Antibody replacements against stage III sporulation protein D

The surface this antibody Fv covers on stage III sporulation protein D, from the Terrabacteria group, consists of helices and loops, with basic side chains beside nonpolar patches and exposed backbone.

Target: MHEQIRRRCVRLGRLLIETNLTVRALANATGYSKSTVHKDLTERLPNVDPGLSEQVAKILAYHKSIRHLRGGEATRQKWKNETPKQQADA

Starting antibody: VH: QVQLVQSGAEVKKPGASVKVSCKASGYSSRFNLYNWMRQAPGQGLEWMGWINLQMENSKYADKFQGRVTFTLDTSISTAYMELSRLRSDDTAVYYCARPRLPSEDALDYWGQGTLVTVSS VL: DVVMTQSPLSLPVTLGQPASISCRSSQSLLDDDGYNVLHWYLQKPGQSPQLLIYKASNRFSGVPDRFSGSGSGTDFTLKISRVEAEDVGVYYCMQNLELPITFGQGTKLEIK

This is the structural model for those sequences.
């Protein structure tokens, strides 16, 4: 693996740990694509720094685990707001 | 406690260049993403791009690509924005700004602004 | 580019009364992780912008609780429950979901 790519993986991993950003937010702040950031953190980093990779994986798993809750919560809230108004009109 | 202090106002002729500095005081070195915005008189805010210390790279808005350069001097905690081939419509207040940690991609530290006036 | 449209652009308000500012984006600001990547700023006369609300609804540290943000997707609202003299200035919404970062046109709040 090229030394510049190894260094990039470590820098991205450390930034993620320090900021708790999503892959999207980290990509926007670092100028790499979401796919490059994701590949660096999930496929490349384990071979570069296994300890850092383990910490990164926990953050990525956390974001994944609550993603549907946040999306579902937003949809549920929208439905709530519309339903009470329609009922009140009736 | 981070403060961003910018260089003083400048008056330039069309075709010249200007270099605005943005010095950070206080500690927040882990997420050094300096954004640059400008605001023409009586107008709204316009993003020009950013420079990232940790990744050692820059991103420029398409409008400014080829005319703007961002640099950093880490030894004095100072970011720079240089805009070349100035036109009268580049007259604006220029701002540096950066996010606060953790978990924010909003811009919450802003410099005081630098007025650049371009006139013949 | 994501276009941010604010209304109204001019907002005269009687001291002590509520105020409401709308921001609409040309595309959804809801990211893959469920965050609305929409922030609100106040620029007081002669000052640089200051952050009020981040991620649509979270008050920034030190911001009075009379300020609140709501909305999701493409439609967002900033509310001030009781306008005070220090609230005068121009309010901007900003998106950072996609580069380039873009701002609304600004809403100038004045005491009438």
């Amino acid at each position: 693996m090229h030394e510049q790519i190894r260094r990039r993986c470590v820098r991205l991993g450390r930034l993620l740990i320090e900021t708790n950003l999503t892959v999207r937010a980290l990509a926007n702040a670092t100028g790499y694509s979401k796919s490059t950031v994701h590949k660096d953190l999930t496929e490349r980093l384990p071979n570069v720094d296994p300890g850092l990779s383990e910490q990164v994986a926990k953050i990525l798993a956390y974001h994944k685990s609550i993603r549907h809750l946040r999306g579902g919560e937003a949809t549920r809230q929208k439905w709530k707001n519309e339903t009470p108004k329609q009922q009140a009109d009736a | 406690q981070v403060q961003l202090v910018q260089s003083g106002a400048e008056v330039k002729k069309p075709g010249a260049s200007v270099k605005v500095s943005c010095k950070a005081s206080g500690y927040s070195s882990r997420f050094n993403l300096y954004n640059w915005m400008r605001q023409a008189p009586g107008q709204g805010l316009e993003w020009m791009g950013w420079i990232n210390l940790q990744m050692e790279n820059s991103k420029y808005a398409d409008k400014f690509q080829g005319r703007v350069t961002f640099t950093l001097d880490t030894s004095i905690s100072t970011a720079y924005m240089e805009l070349s081939r100035l036109r009268s419509d580049d007259t604006a207040v220029y701002y540096c700004a950066r996010p606060r940690l953790p978990s924010e991609d909003a811009l919450d530290y802003w410099g005081q602004g630098t007025l650049v006036t371009v006139s013949s | 580019d994501v276009v941010m449209t604010q209304s109204p652009l001019s907002l005269p308000v009687t001291l002590g009364q509520p105020a409401s500012i709308s921001c609409r984006s040309s595309q959804s600001l809801l990211d893959d992780d469920g965050y609305n990547v929409l922030h609100w700023y106040l620029q007081k006369p002669g000052q640089s912008p200051q952050l009020l609300i981040y991620k649509a609804s979270n008050r920034f540290s030190g911001v009075p609780d009379r300020f609140s943000g709501s909305g999701s997707g493409t439609d967002f609202t900033l509310k001030i429950s009781r306008v005070e003299a220090e609230d005068v200035g121009v309010y901007y919404c900003m998106q950072n979901l996609e580069l380039p970062i873009t701002f609304g046109q600004g809403t100038k709040l004045e005491i009438k």

All structures and binding effects here come from a prediction model, not from laboratory tests. H: and L: mark heavy- and light-chain residues, numbered sequentially along each chain; target residues have no prefix. Each trial modifies the baseline, the best design so far.

Problem: Does the H:Q54S variant lose predicted affinity?

Solution: Yes, a great deal, so the baseline stays. In CDR-H2, glutamine rests against L15. Serine may be too short to reach it, but the variant has no reliable pose to confirm this.

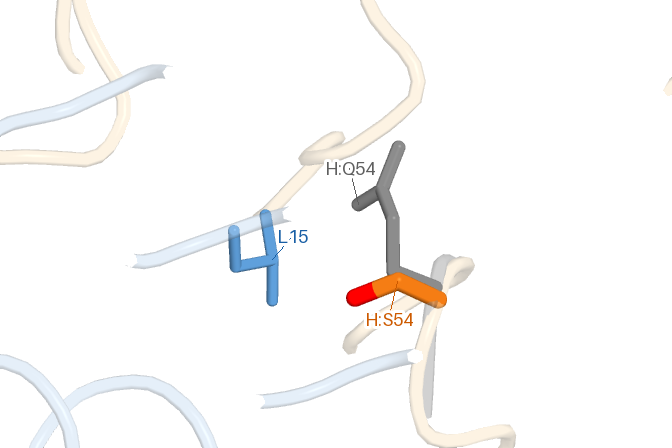
H:Q54S overlaid on the baseline pose near L15, with the old side chain gray, the new one orange and target residues blue. Dashes in these pictures mark polar contacts in a single prediction; some don't hold up in repeat predictions, and the text doesn't count them.

Problem: Is H:D105E predicted to bind more tightly or more loosely than the baseline?

Solution: More tightly, and it becomes the baseline. This CDR-H3 residue keeps its salt bridge to R24 and now also meets A25, plausibly thanks to glutamate's extra methylene. The pose shifts, bringing H:P102 against L21 and L:L99 against N28 while H:L101 leaves T19.

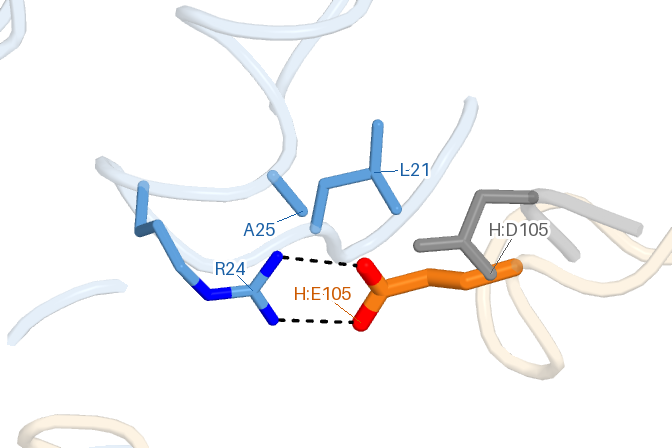
H:D105E with L21, R24 and A25.

Problem: Is H:M55F worse at binding than the baseline?

Solution: No, they are predicted to be comparable, and methionine stays. In CDR-H2 it touches R11, T30 and Y32. The ring adds L12 and L15, but losses elsewhere, including H:Q54 against L15, may cancel the benefit.

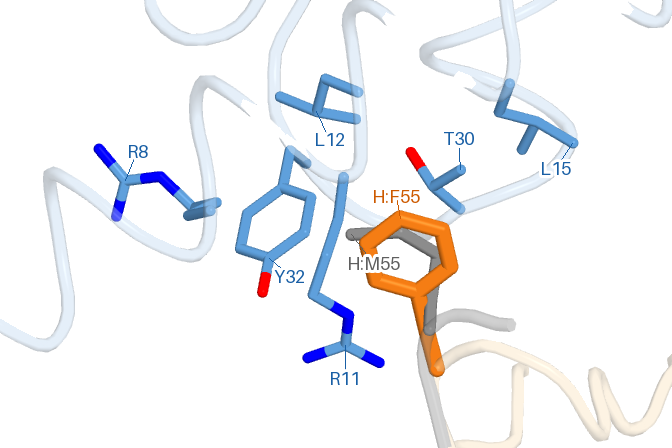
H:M55F among R11, L12, L15, T30 and Y32.

Problem: Does H:M55E lose affinity?

Solution: Yes, predicted affinity falls, and the replacement is dropped. Glutamate forms a salt bridge with R11 and a hydrogen bond with Y32, but leaves T30, while H:W50 loses its hydrogen bond to the N28 backbone. This patch seems to prefer nonpolar bulk to charge pairing.

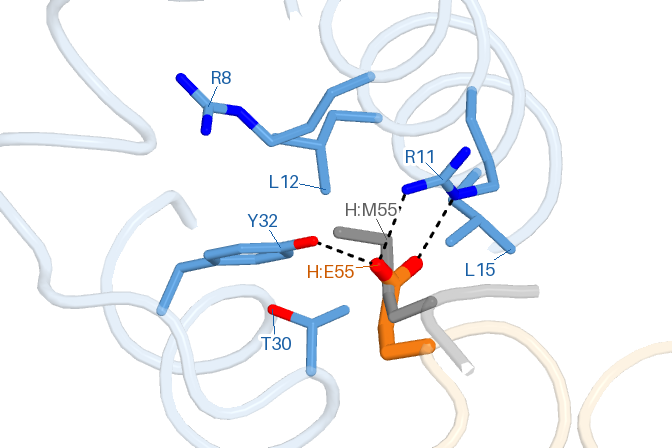
H:M55E near R11, T30 and Y32.

Problem: Does L:V37L bind more tightly or more loosely?

Solution: Far more loosely in the prediction, so valine stays. This CDR-L1 residue only grazes R24, and the leucine variant cannot be placed reliably. A longer side chain may crowd the arginine.

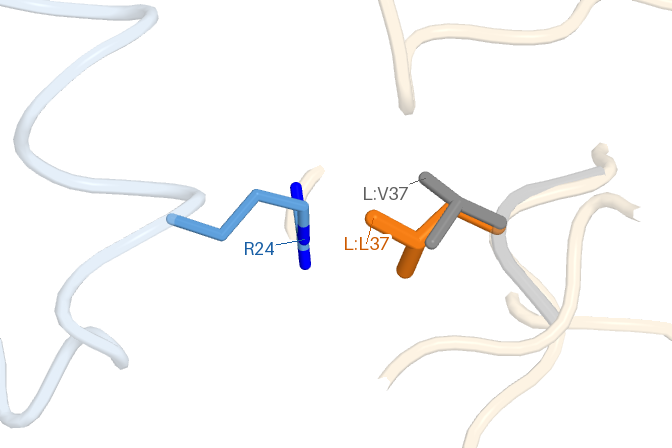
L:V37L overlaid on the baseline pose beside R24.

Problem: Is H:S103F a worse binder than the baseline?

Solution: Yes, it is predicted to be far worse and is discarded. Serine in CDR-H3 lightly brushes T19 and L21. A large ring may not fit there, though the variant's pose is too uncertain to say.

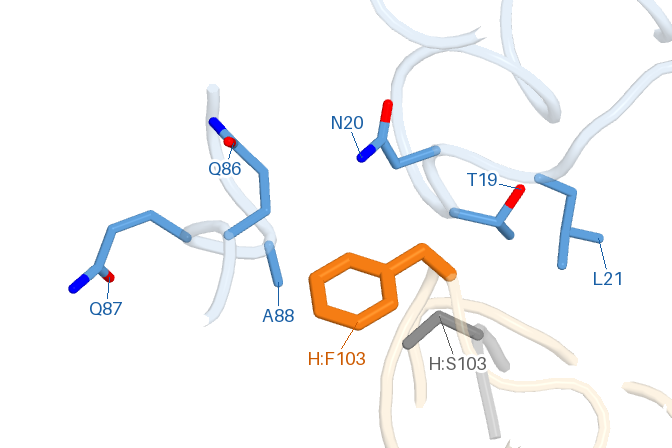
H:S103F with T19, N20, L21, Q86, Q87 and A88.

Problem: Does H:Q54N cost affinity?

Solution: No, predicted affinity is preserved, and the baseline stands. Asparagine still meets L15 in a shifted pose, where L:D33 gains a salt bridge to R70. A shorter amide apparently serves where serine does not.

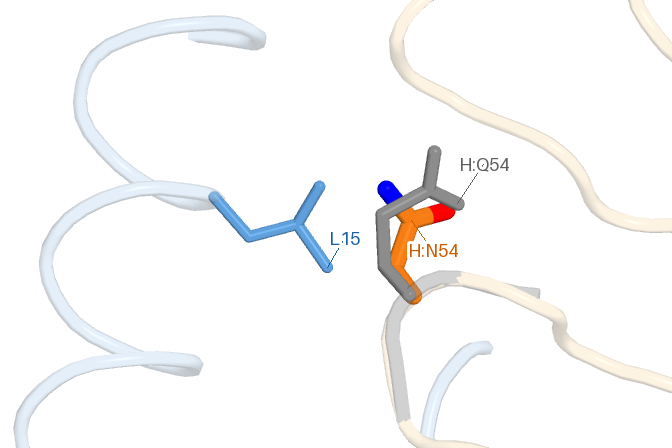
H:Q54N beside L15, with the old binder overlaid on the new pose.

Problem: Do H:L101N and L:D33S together tighten or loosen binding?

Solution: They tighten predicted binding, and both enter the baseline. In CDR-H3, leucine has no stable contact, whereas asparagine just reaches A88. In CDR-L1, aspartate's contact with T22 gives way to a hydrogen bond from serine's backbone to R70. H:P102 also leaves L21. Neither replacement can be credited alone.

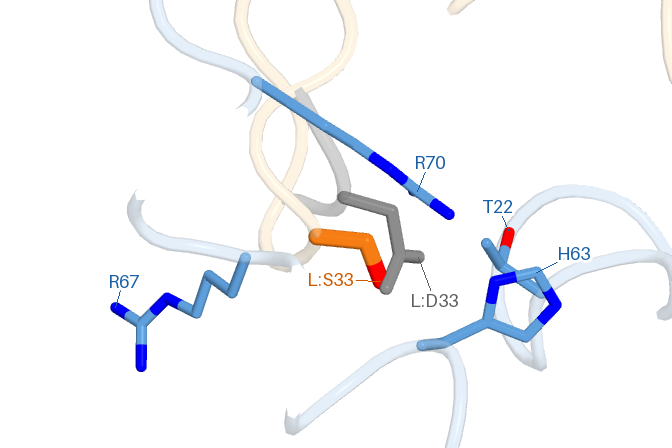
L:D33S with T22, H63, R67 and R70.

Problem: Is H:Y109K worse at binding?

Solution: No, the predictions are comparable, so tyrosine stays. Neither side chain at the end of CDR-H3 steadily touches the target. H:V2 gains contacts with D89 and A90, and H:Y27 with D89, to no evident benefit.

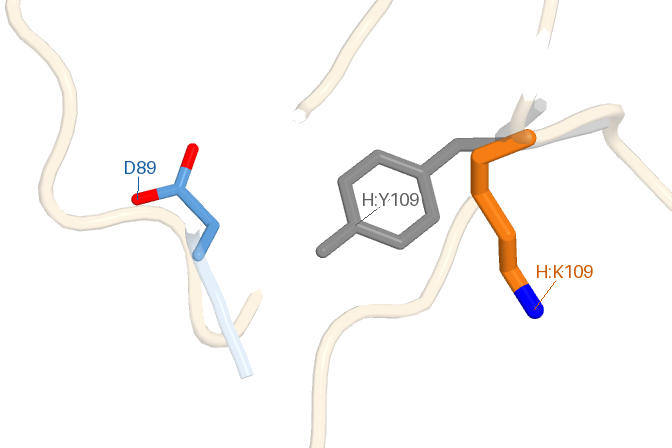
H:Y109K with D89.

Problem: Does H:S103A lose affinity?

Solution: No, modelled affinity holds, and the baseline is unchanged. The pose shifts, but alanine brushes T19 and L21 much as serine does. Given the phenylalanine result, small size seems to matter more than the hydroxyl.

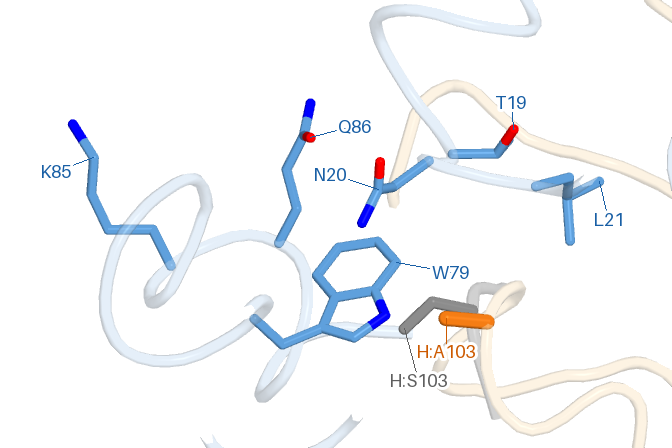
H:S103A with T19, N20 and L21.

Problem: Would you expect H:E104R to bind more tightly or more loosely?

Solution: More tightly, the model predicts, and it becomes the baseline. Glutamate at this CDR-H3 position has no steady partner, while arginine forms a salt bridge with D89. Reversing the charge plausibly suits this acidic spot in the target's tail. Elsewhere, L:D32 pairs with K34 and L:Y35 meets G71, though H:W50 and L:L97 lose hydrogen bonds to N28.

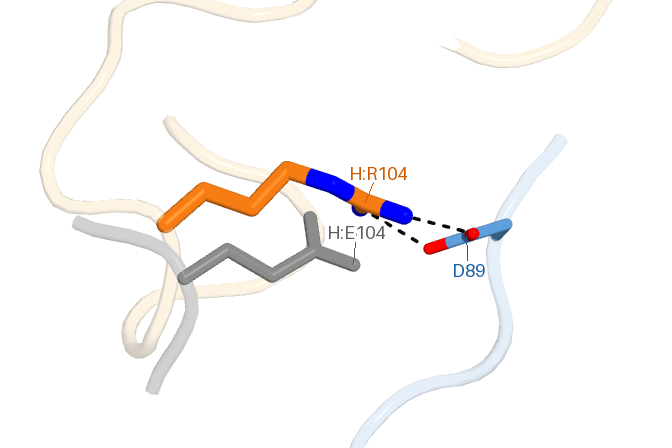
H:E104R with D89.

Problem: Is H:M55E combined with L:D31W worse than the baseline?

Solution: Yes, predicted binding is far worse, and neither is kept. The pair removes methionine's packing across the L12 and Y32 patch and the CDR-L1 aspartate's salt bridge to R24, and no dependable pose emerges. H:M55E alone is unfavorable on an earlier baseline, but each replacement's share here is unknown.

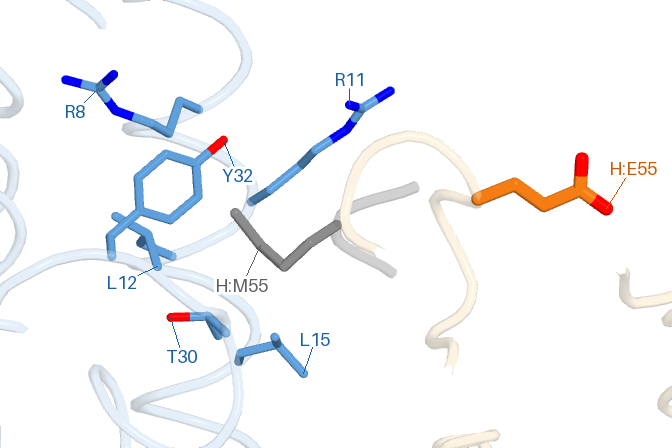
H:M55E overlaid on the baseline pose among R11, L12, L15, T30 and Y32.

Problem: Does H:W50V lose affinity?

Solution: Yes, computed affinity drops, so tryptophan stays. Its broad ring in CDR-H2 lies across A29, T30 and G31, whereas valine only skims N28 and A29. Valine is probably too small to cover this stretch, even with H:N52 gaining contacts there.

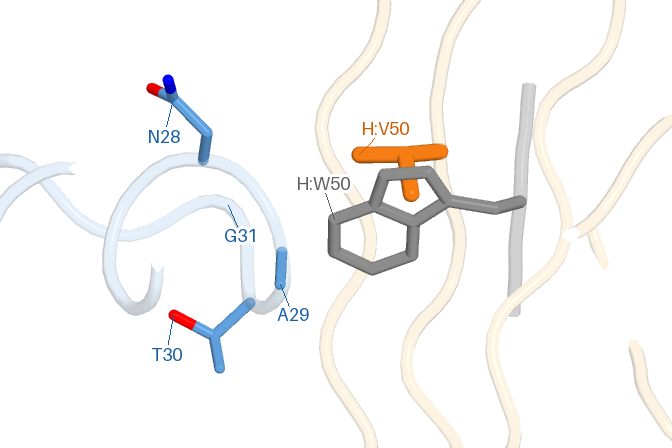
H:W50V with N28, A29, T30 and G31.

Problem: Do H:F31V and L:D31F together make binding tighter or looser?

Solution: Far looser, by prediction, and both are dropped. In CDR-H1, valine loses phenylalanine's contact with T19. The antibody adopts a different pose, with L:F31 against R8, R11, L12, T30 and Y32, away from aspartate's partner R24. Losing that salt bridge may contribute, but the two effects cannot be separated.

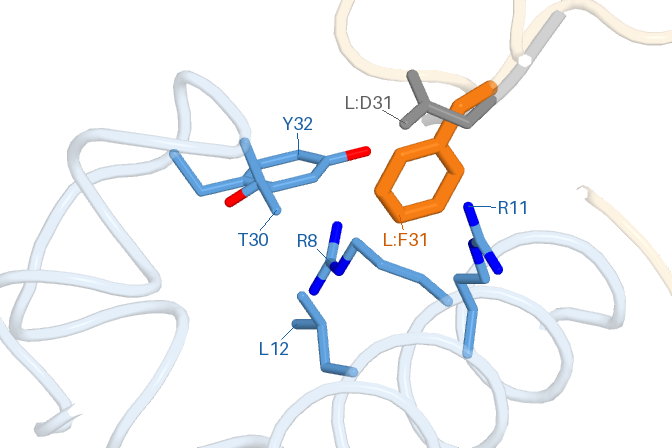
L:D31F with R8, R11, L12, T30 and Y32, the old binder overlaid on the new pose.

Problem: Is L:N96A worse at binding than the baseline?

Solution: No, they are comparable in the model, and asparagine stays. Its side chain and backbone in CDR-L3 hydrogen-bond to N28, while alanine merely grazes R24 and N28. As the pose shifts, H:W50 and L:L97 regain hydrogen bonds to N28, perhaps compensating.

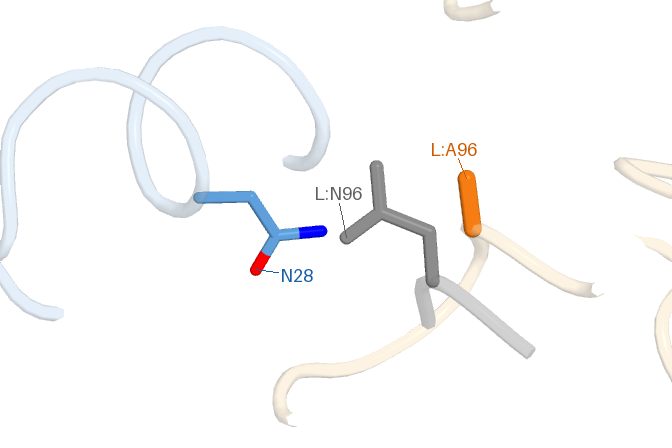
L:N96A with N28.

The best design of the series carries H:L101N, H:E104R, H:D105E and L:D33S. It ranks far above the start in predicted binding, and its interface is modelled with confidence.

Final antibody: VH: QVQLVQSGAEVKKPGASVKVSCKASGYSSRFNLYNWMRQAPGQGLEWMGWINLQMENSKYADKFQGRVTFTLDTSISTAYMELSRLRSDDTAVYYCARPRNPSREALDYWGQGTLVTVSS VL: DVVMTQSPLSLPVTLGQPASISCRSSQSLLDDSGYNVLHWYLQKPGQSPQLLIYKASNRFSGVPDRFSGSGSGTDFTLKISRVEAEDVGVYYCMQNLELPITFGQGTKLEIK

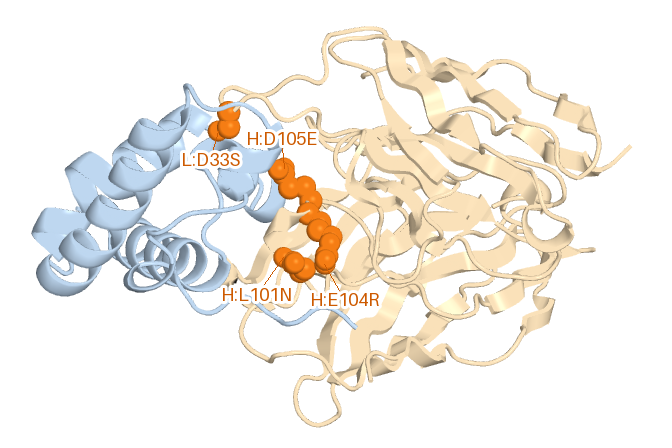
The final complex, with the target pale blue, the binder pale orange and side chains that differ from the start as orange spheres.

The predictions favor a binder that matches this target's charges locally: acidic H:E105 and L:D31 at R24, and basic H:R104 at D89. Salt bridges from H:R30 to E18, H:E56 to R11 and L:D32 to K34 accompany them, though none is tested directly. H:N101 and L:S33 are favored as a pair.

For packing, the predictions favor a broad aromatic at H:W50, a large nonpolar side chain at H:M55, and glutamine or asparagine at H:Q54. They argue against trimming H:Q54 to serine, shrinking H:W50, making H:M55 acidic, or adding bulk at H:S103 and L:V37, where a light contact need not mean spare room. Aromatics at L:D31 also look risky, although they are tried only alongside other replacements.